A surface that mixes exposed hydrophobic side chains with polar and charged groups poses a double chemical problem: a binder must shield the former from water while replacing the hydrogen bonds it strips from the latter. The surface considered here consists of helices and loops on a Bacteroidota protein annotated as calpastatin, and the binder is a helical miniprotein of 80 residues. All structures and binding effects described are computed, not measured in a laboratory.

Target sequence, possibly a single domain: MAYANNDLTRFLDAQNKLYLTAYSELQKGKKETHWMWFIFPQIKGLGKSTIAKYYALADLKEAEDFLNHPILAKHLIEICKVLLEYKTKSIEAILGELNARKLRSSMTLFSQTENADPIFQEILDVFFLGFSDPLTLAGIAEPEIAMAS

Starting binder sequence: MYKKLTPEEREKSRPEYEKAAEKFMKMNGLKTKEDLIAYVKEARKIYDKAAKKNGPSFKVSAYRNLNGLEIIEEVLEENQ

Predicted complex (target, then binder):
């Protein structure tokens, strides 16, 4: 399969600067600085700010490309494993309420990719009662309708 | 899915189901019972539509979500 990587450099650039910071904060059980947009990206259409749109993943194809990238995939799996060490803690206490919703949206998106690592659904099960984010599912399921208009 | 519970089992599970409904409201930004009822109705439409899509990940995820909504709906009915 040919790899097209013209959009993913935005994640590599940001993570090169801040991934270790994000990892360390979550190891301590509390997010303190700003990194959600490029560590747990969401599908296009959910965030309204310029920075949210910049890091949004366009569709399932770009989410699959993210997971096919050896560095981005490794970092995502590692940081999900860190979160799972806090199974008995409220995710809102770790991330704050708004960022918890971003996590749920991101995990929903990646869980829908082909051959998805089961860890994404495990995050949903542990922290979100197993519920996918319906806004993310709608965005994946209806890209043709949105694009046709 | 129908489940027959003894009265003791139902009373034992009540705090767990009520806690799940409270968590569900919080994670979805819902403040009132009316908000919850409306949200569940809309979420069910989306999960039903996802269940009809091709692809095993969509179908498995959609059925898991629909089963979870049944638990929330039971809490709504028991608290009527």
């Amino acid at each position: 399969m040919a790899y097209a990587n013209n959009d993913l450099t935005r994640f590599l650039d940001a993570q090169n600067k801040l991934y270790l910071t994000a990892y360390s904060e979550l190891q301590k059980g509390k997010k303190e600085t700003h990194w959600m947009w490029f560590i747990f990206p969401q599908i296009k259409g959910l965030g309204k700010s310029t920075i949210a749109k910049y890091y949004a993943l366009a569709d399932l194809k770009e989410a699959e490309d993210f997971l096919n990238h050896p560095i981005l995939a490794k970092h995502l799996i590692e940081i999900c494993k860190v979160l799972l060490e806090y199974k008995t803690k409220s995710i809102e206490a770790i991330l704050g309420e708004l960022n918890a919703r971003k996590l749920r949206s991101s995990m929903t998106l990646f869980s829908q990719t082909e051959n998805a690592d089961p860890i994404f659904q495990e995050i949903l099960d542990v922290f979100f009662l197993g519920f996918s984010d319906p806004l993310t599912l709608a965005g994946i399921a209806e890209p043709e309708i949105a694009m046709a208009s | 899915m129908y489940k027959k519970l003894t009265p003791e089992e139902r009373e034992k599970s009540r705090p767990e189901y009520e806690k799940a409904a409270e968590k569900f409201m919080k994670m979805n930004g819902l403040k009132t019972k009316e908000d919850l009822i409306a949200y569940v109705k809309e979420a069910r439409k989306i999960y039903d539509k996802a269940a009809k899509k091709n692809g095993p990940s969509f179908k498995v995820s959609a059925y898991r979500n629909l089963n979870g909504l049944e638990i929330i709906e039971e809490v709504l009915e028991e608290n009527q």

Mutations always refer to the binder, and every residue numbered above 80 belongs to the target. Each candidate is built on the working design, the best found up to that point, and compared with it.

The first candidate, F24Q, replaces a helix 1 phenylalanine that rests against the target's Phe131. The predicted effect on binding is a large reduction. Gln24 still touches Phe131, and new contacts appear elsewhere, but a polar amide is probably a poor substitute for an aromatic ring against this hydrophobic side chain.

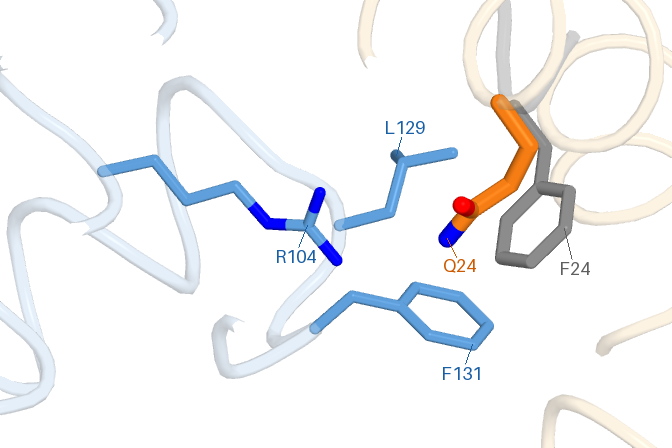
F24Q beside target Arg104, Leu129 and Phe131, with the old side chain gray, the new one orange and the target's residues blue. Throughout, dashed lines are the polar contacts of just the one model drawn; some don't hold up in repeat predictions, and the text doesn't count them.

In K23F+M27E+N65F+E77K, Lys23 gives up a salt bridge to Glu92 and contacts with Phe127 and Leu129. Met27 originally lies against Arg104, Phe128, Leu129 and Phe131, Asn65 hydrogen-bonds to Ser132, and Glu77 has no stable partner. In short, much worse binding is predicted. No reliable complex emerges; a charge among Met27's largely hydrophobic neighbours is one possible cause.

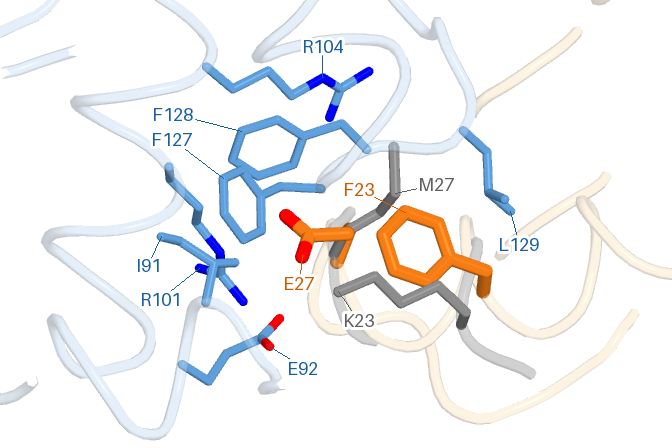
M27E and K23F near target Ile91, Glu92, Arg101, Arg104 and Phe127 to Leu129.

Y47F+K53D+R64I+L69E alters helices 2 and 3. Tyr47 touches Phe131, Pro134 and Leu137 and bonds to the Ser132 backbone, while Lys53 meets Ala141, Arg64 bonds to Gln121 and Leu69 contacts Phe131. The model indicates severely impaired binding. The binder cannot be placed with confidence, and the lost tyrosine hydroxyl and the carboxylate introduced near Phe131 are both suspects.

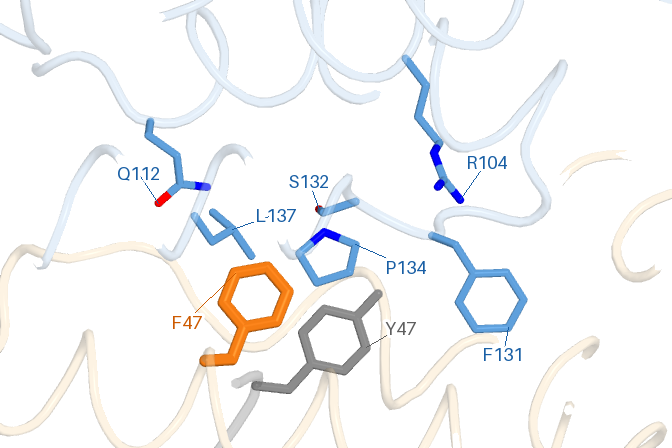
Y47F near target Arg104, Gln112, Phe131, Ser132, Pro134 and Leu137.

S61Q lengthens a helix 3 residue that hydrogen-bonds to the target's Gln112 and Ser132. Judged against the working design, the predicted effect is an improvement. Gln61 bonds to Ser111, Gln112 and Gln121, suggesting that in this setting the longer amide spans the polar patch better. The mutation is carried forward.

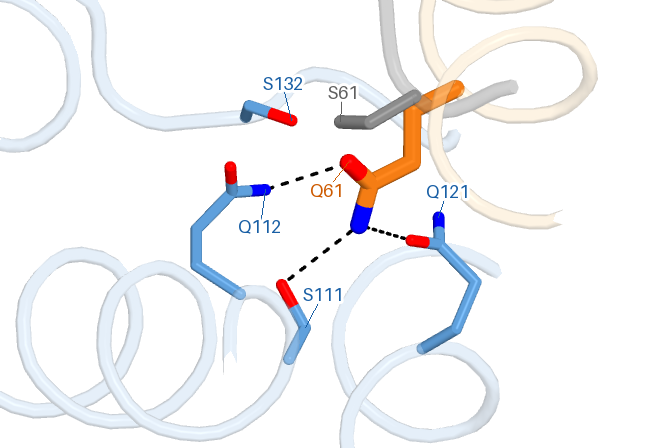
S61Q among target Ser111, Gln112, Gln121 and Ser132.

N65S shortens the helix 3 residue that bonds to both the backbone and side chain of Ser132. The predicted result is much weaker binding. Ser65 retains only the backbone bond, and the missing one may matter in this particular sequence context.

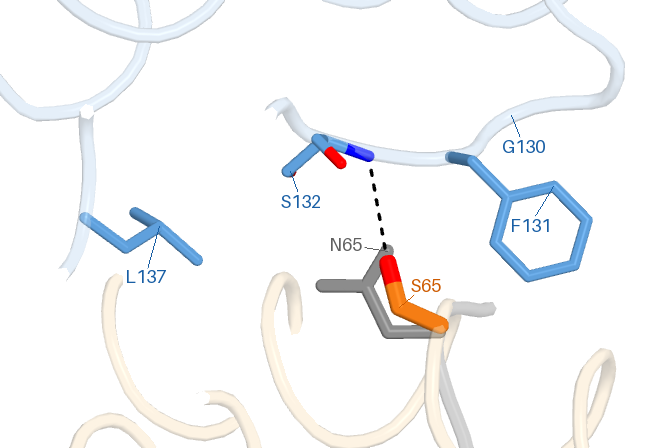
N65S near target Gly130, Phe131, Ser132 and Leu137.

K23Y replaces the helix 1 lysine, which now bonds to the Phe127 backbone and leans on Leu129. Modelling points to strongly impaired binding. Tyr23 preserves both interactions and adds a hydrogen bond to Glu92, so the contacts do not explain the loss.

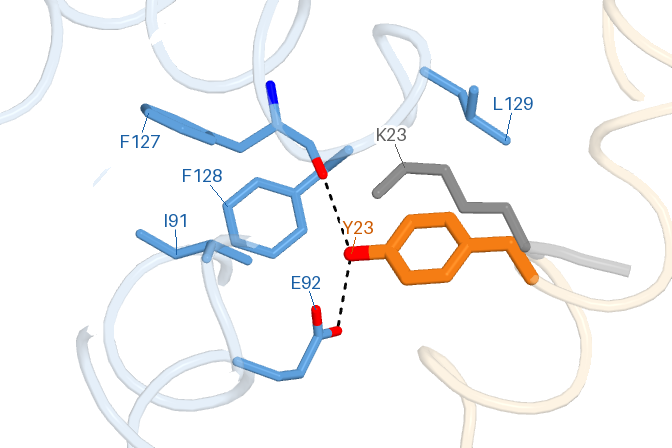
K23Y near target Ile91, Glu92 and Phe127 to Leu129.

Y39F+I46L+Y47R+Q61M changes Tyr39, which grazes Arg104 and Pro134, and Ile46, which touches Pro134 and Ala138. It also removes Tyr47 from the Phe131 to Leu137 stretch and Gln61 from its polar patch. The computed effect is a large reduction in binding. No dependable arrangement is found, perhaps because aromatic packing and several hydrogen bonds are sacrificed together.

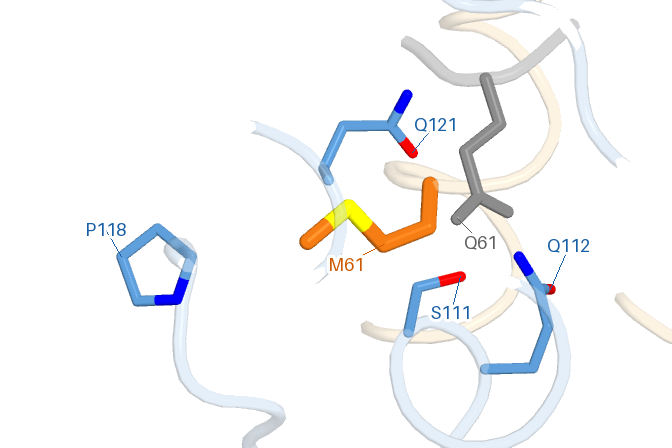
Q61M near target Ser111, Gln112, Pro118 and Gln121.

A20L+K23R+F24W+A43S enlarges Ala20 and Lys23, both against Leu129, along with Phe24 against Phe131 and Ala43 at the edge of Pro134. In brief, binding is expected to be far worse. The position of the binder becomes uncertain. Crowding along helix 1 is plausible, although no mutation can be singled out.

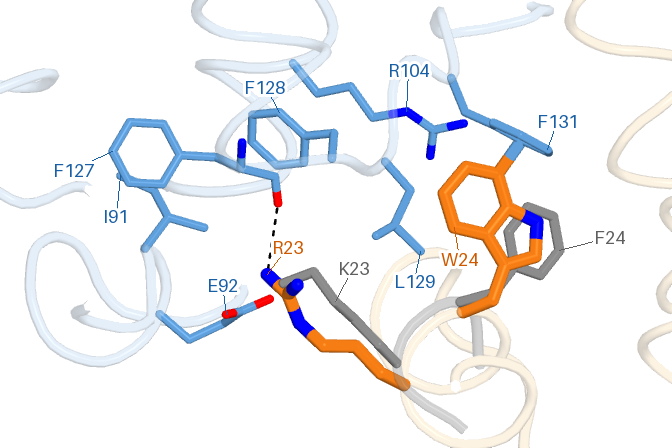
K23R and F24W near target Ile91, Glu92, Arg104, Phe127 to Leu129 and Phe131.

L69Y puts an aromatic ring in place of the helix 3 leucine adjoining Phe131. The model reports greatly impaired binding. Tyr69 still meets Phe131, but the binder's Tyr47 loses both its contact with that ring and its bond to the Ser132 backbone. The bulkier residue may disturb the fit of its neighbours.

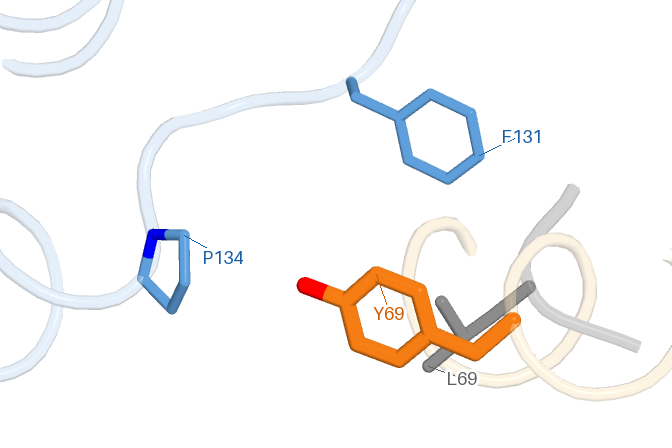
L69Y beside target Phe131 and Pro134.

A20S+F24M+F58Y+L69F changes Ala20 at Leu129, Phe58 at Gln112, and both Phe24 and Leu69 at Phe131. The predicted effect is a steep reduction in binding. Tyr58 lies on Leu137 instead, and the other three keep their partners, but Met27 and Tyr47 lose touch with Phe131. Disrupted packing around that ring may be responsible.

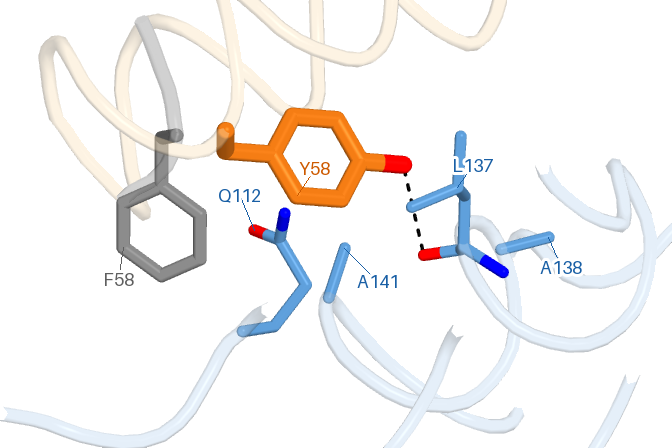
F58Y near target Gln112, Leu137, Ala138 and Ala141, with the old binder superimposed on the new pose.

A20G removes the helix 1 methyl group that touches Leu129. The short answer is that binding is predicted to be better. Gly20 only skims Leu129, Lys23 leaves it, and Gln61 loses its Ser111 bond, while the binder's Tyr17 gains contact with Phe131. Glycine usually destabilizes helices, but the freed space may let this one settle more favorably. The mutation joins the working design.

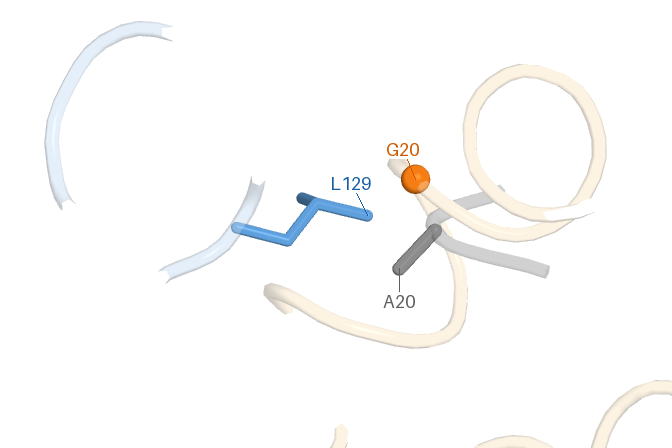
A20G beside target Leu129.

Y2E+K23Y+F58Q+N65S combines a loop position lacking steady target contact with three interface positions. Beforehand, Lys23 pairs with Glu92 and the Phe127 backbone, Phe58 rests on Gln112, and Asn65 touches Phe131 and bonds to Ser132. The model predicts improved binding. Gln58 bonds to the Gln112 backbone and Ser65 to that of Ser132, while Tyr23 makes only glancing contacts and the binder's Lys26 takes over the Glu92 salt bridge.

All four mutations are carried forward, and none can be credited individually. K23Y and N65S were each strongly unfavorable alone, so their effects apparently depend on Gly20, the accompanying mutations, or both.

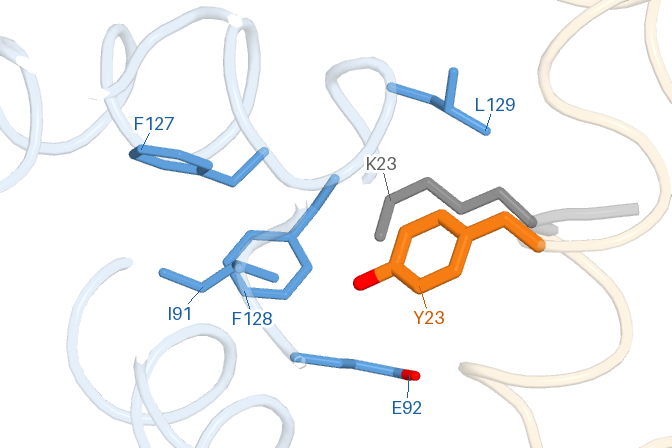
K23Y near target Ile91, Glu92 and Phe127 to Leu129.

S65H enlarges the serine bonded to the Ser132 backbone. Relative to the working design, the computed effect is a reduction in binding. His65 keeps that bond, adds one to the Ser132 side chain and touches Phe131, yet the Lys26 salt bridge and Tyr47's packing on Ser132 disappear. The ring may gain local contacts by shifting the wider interface.

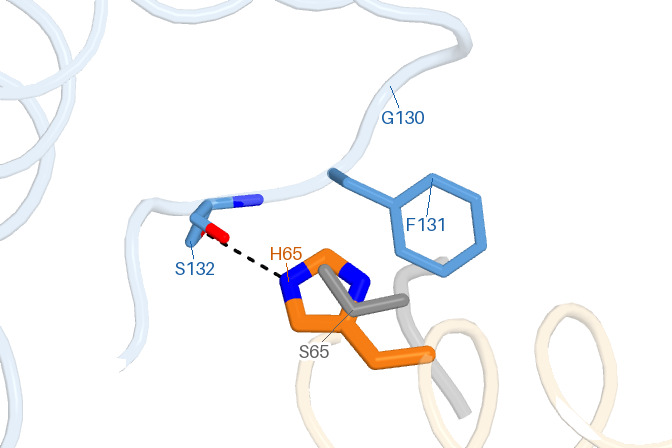
S65H beside target Gly130, Phe131 and Ser132.

Y23R+M27Y+I46K+R64N replaces the lightly engaged Tyr23, Met27 on Phe128 and Phe131, and Ile46 on Pro134 and Leu137. It also removes Arg64, which now forms a salt bridge with Asp125 and bonds to the Leu129 backbone. Much worse binding is the expected outcome. No credible complex is obtained, possibly because hydrophobic packing and a charge pair are disturbed at once.

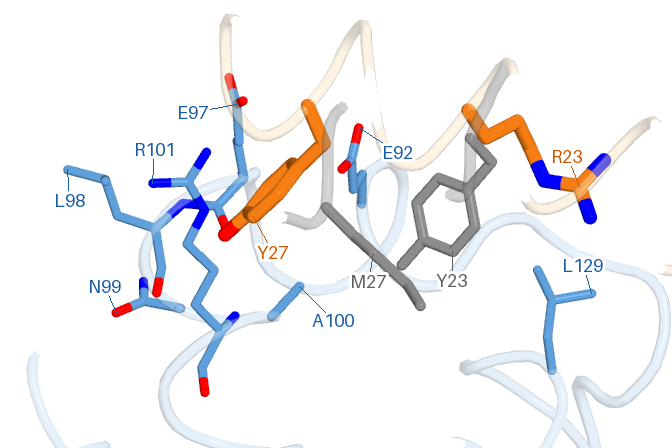
M27Y and Y23R near target Glu92, Glu97 to Arg101 and Leu129, with the variant superimposed on the earlier design's pose.

Q61S restores serine where glutamine bonds to Gln112 and the Ser111 backbone and rests on Gln121. The model finds binding essentially unaltered. Ser61 bonds to Gln112, Gln121 and Ser132, which suggests that either polar residue serves in this background, even though the Lys26 salt bridge is lost. The working design keeps Gln61.

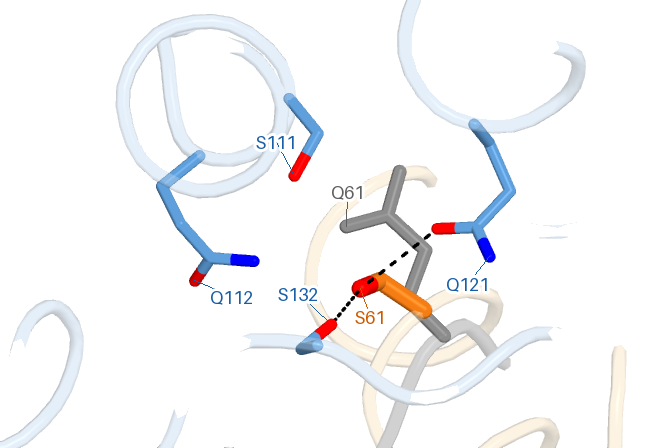
Q61S among target Ser111, Gln112, Gln121 and Ser132.

G68D adds a carboxylate at a helix 3 glycine that just brushes Phe131. The predicted effect on binding is a large reduction. The complex is no longer well defined, plausibly because there is neither room nor a compensating charge so close to the ring.

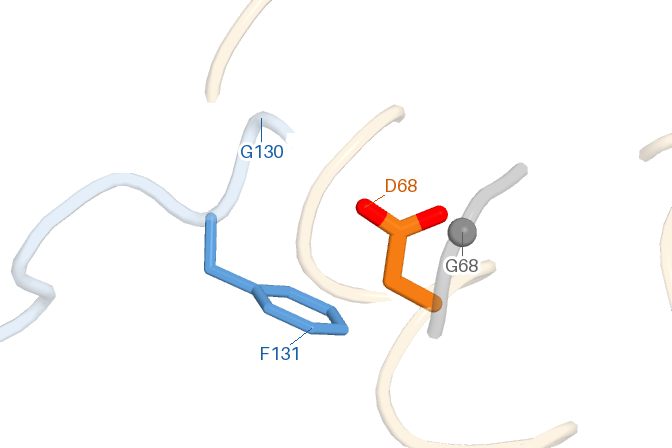
G68D beside target Gly130 and Phe131.

Q61P replaces the glutamine engaging Ser111, Gln112 and Gln121. In short, the predicted outcome is far weaker binding. Pro61 merely touches Gln121, and the Lys26 salt bridge is lost. Unlike serine or glutamine, proline offers no side-chain hydrogen bonds, and it may also distort helix 3.

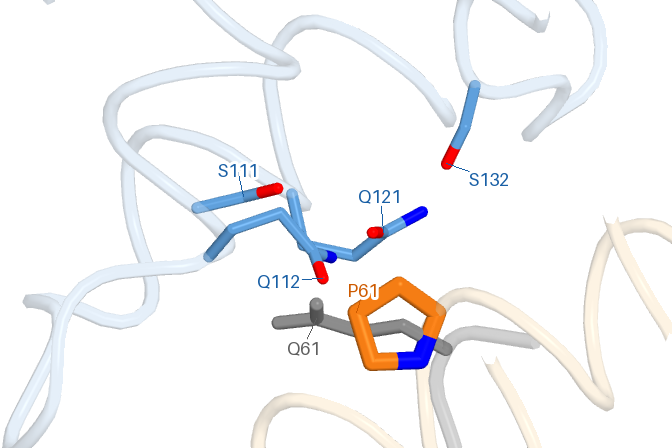
Q61P among target Ser111, Gln112, Gln121 and Ser132.

S65F exchanges the serine at the Ser132 backbone for a large nonpolar residue. Modelling indicates severely impaired binding. No trustworthy placement results. Phenylalanine probably crowds this loop as histidine may, without supplying a polar group in return.

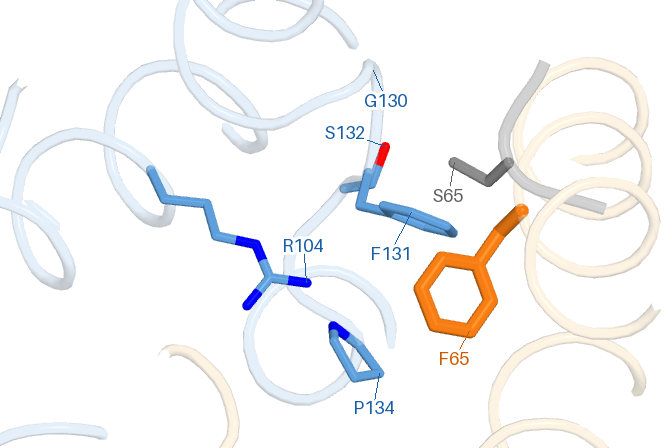
S65F near target Arg104, Gly130 to Ser132 and Pro134.

Y23E+N28H+Y47V+S65F alters the loosely contacting Tyr23, Asn28 bonded to Arg104, and Tyr47 and Ser65, both bonded to the Ser132 backbone. The computed effect is a large reduction in binding. The binding geometry is again unresolved. S65F alone suffices for such a loss, so little can be inferred about the other three.

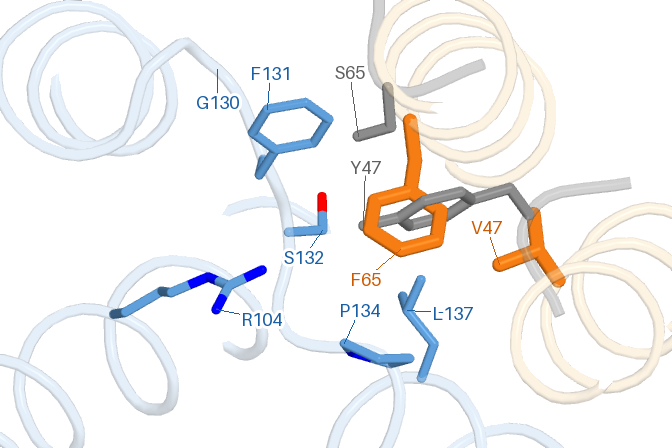
Y47V and S65F near target Arg104, Gly130 to Ser132, Pro134 and Leu137.

The best design overall carries Y2E+A20G+K23Y+F58Q+S61Q+N65S. It is predicted to bind far better than the starting binder, and its interface is modelled with confidence.

Final binder sequence: MEKKLTPEEREKSRPEYEKGAEYFMKMNGLKTKEDLIAYVKEARKIYDKAAKKNGPSQKVQAYRSLNGLEIIEEVLEENQ

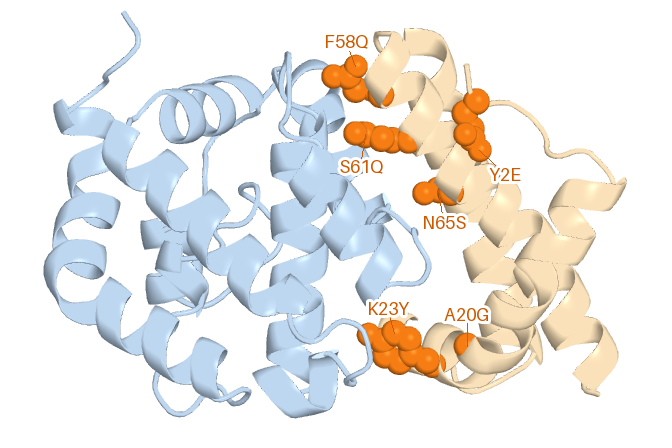
The whole final complex, with the target pale blue, the binder pale orange and side chains that differ from the start as orange spheres.

The predictions favor a close hydrophobic enclosure of the target's Phe131, supplied by the binder's Tyr17, Phe24, Met27, Leu69 and Ile72, with Ile46 and Tyr47 covering Pro134 and Leu137. Around this core they favor hydrogen-bonding side chains: Tyr47 and a compact polar residue at 65 for Ser132, and glutamine or serine at 61 for the Gln112 patch. They also favor glycine at 20, which may leave room near Leu129. Gln58 at Gln112, Asn28 at Arg104 and the salt bridges from Lys26 to Glu92 and Arg64 to Asp125 complete the modelled interface, although their individual contributions are not isolated.

The predictions disfavor glutamine at 24, aspartate at 68, proline at 61 and rings at 65 or 69. They also suggest judging positions 23, 61 and 65 together with the surrounding sequence, since the same side chain there can fare differently as the rest of the binder changes.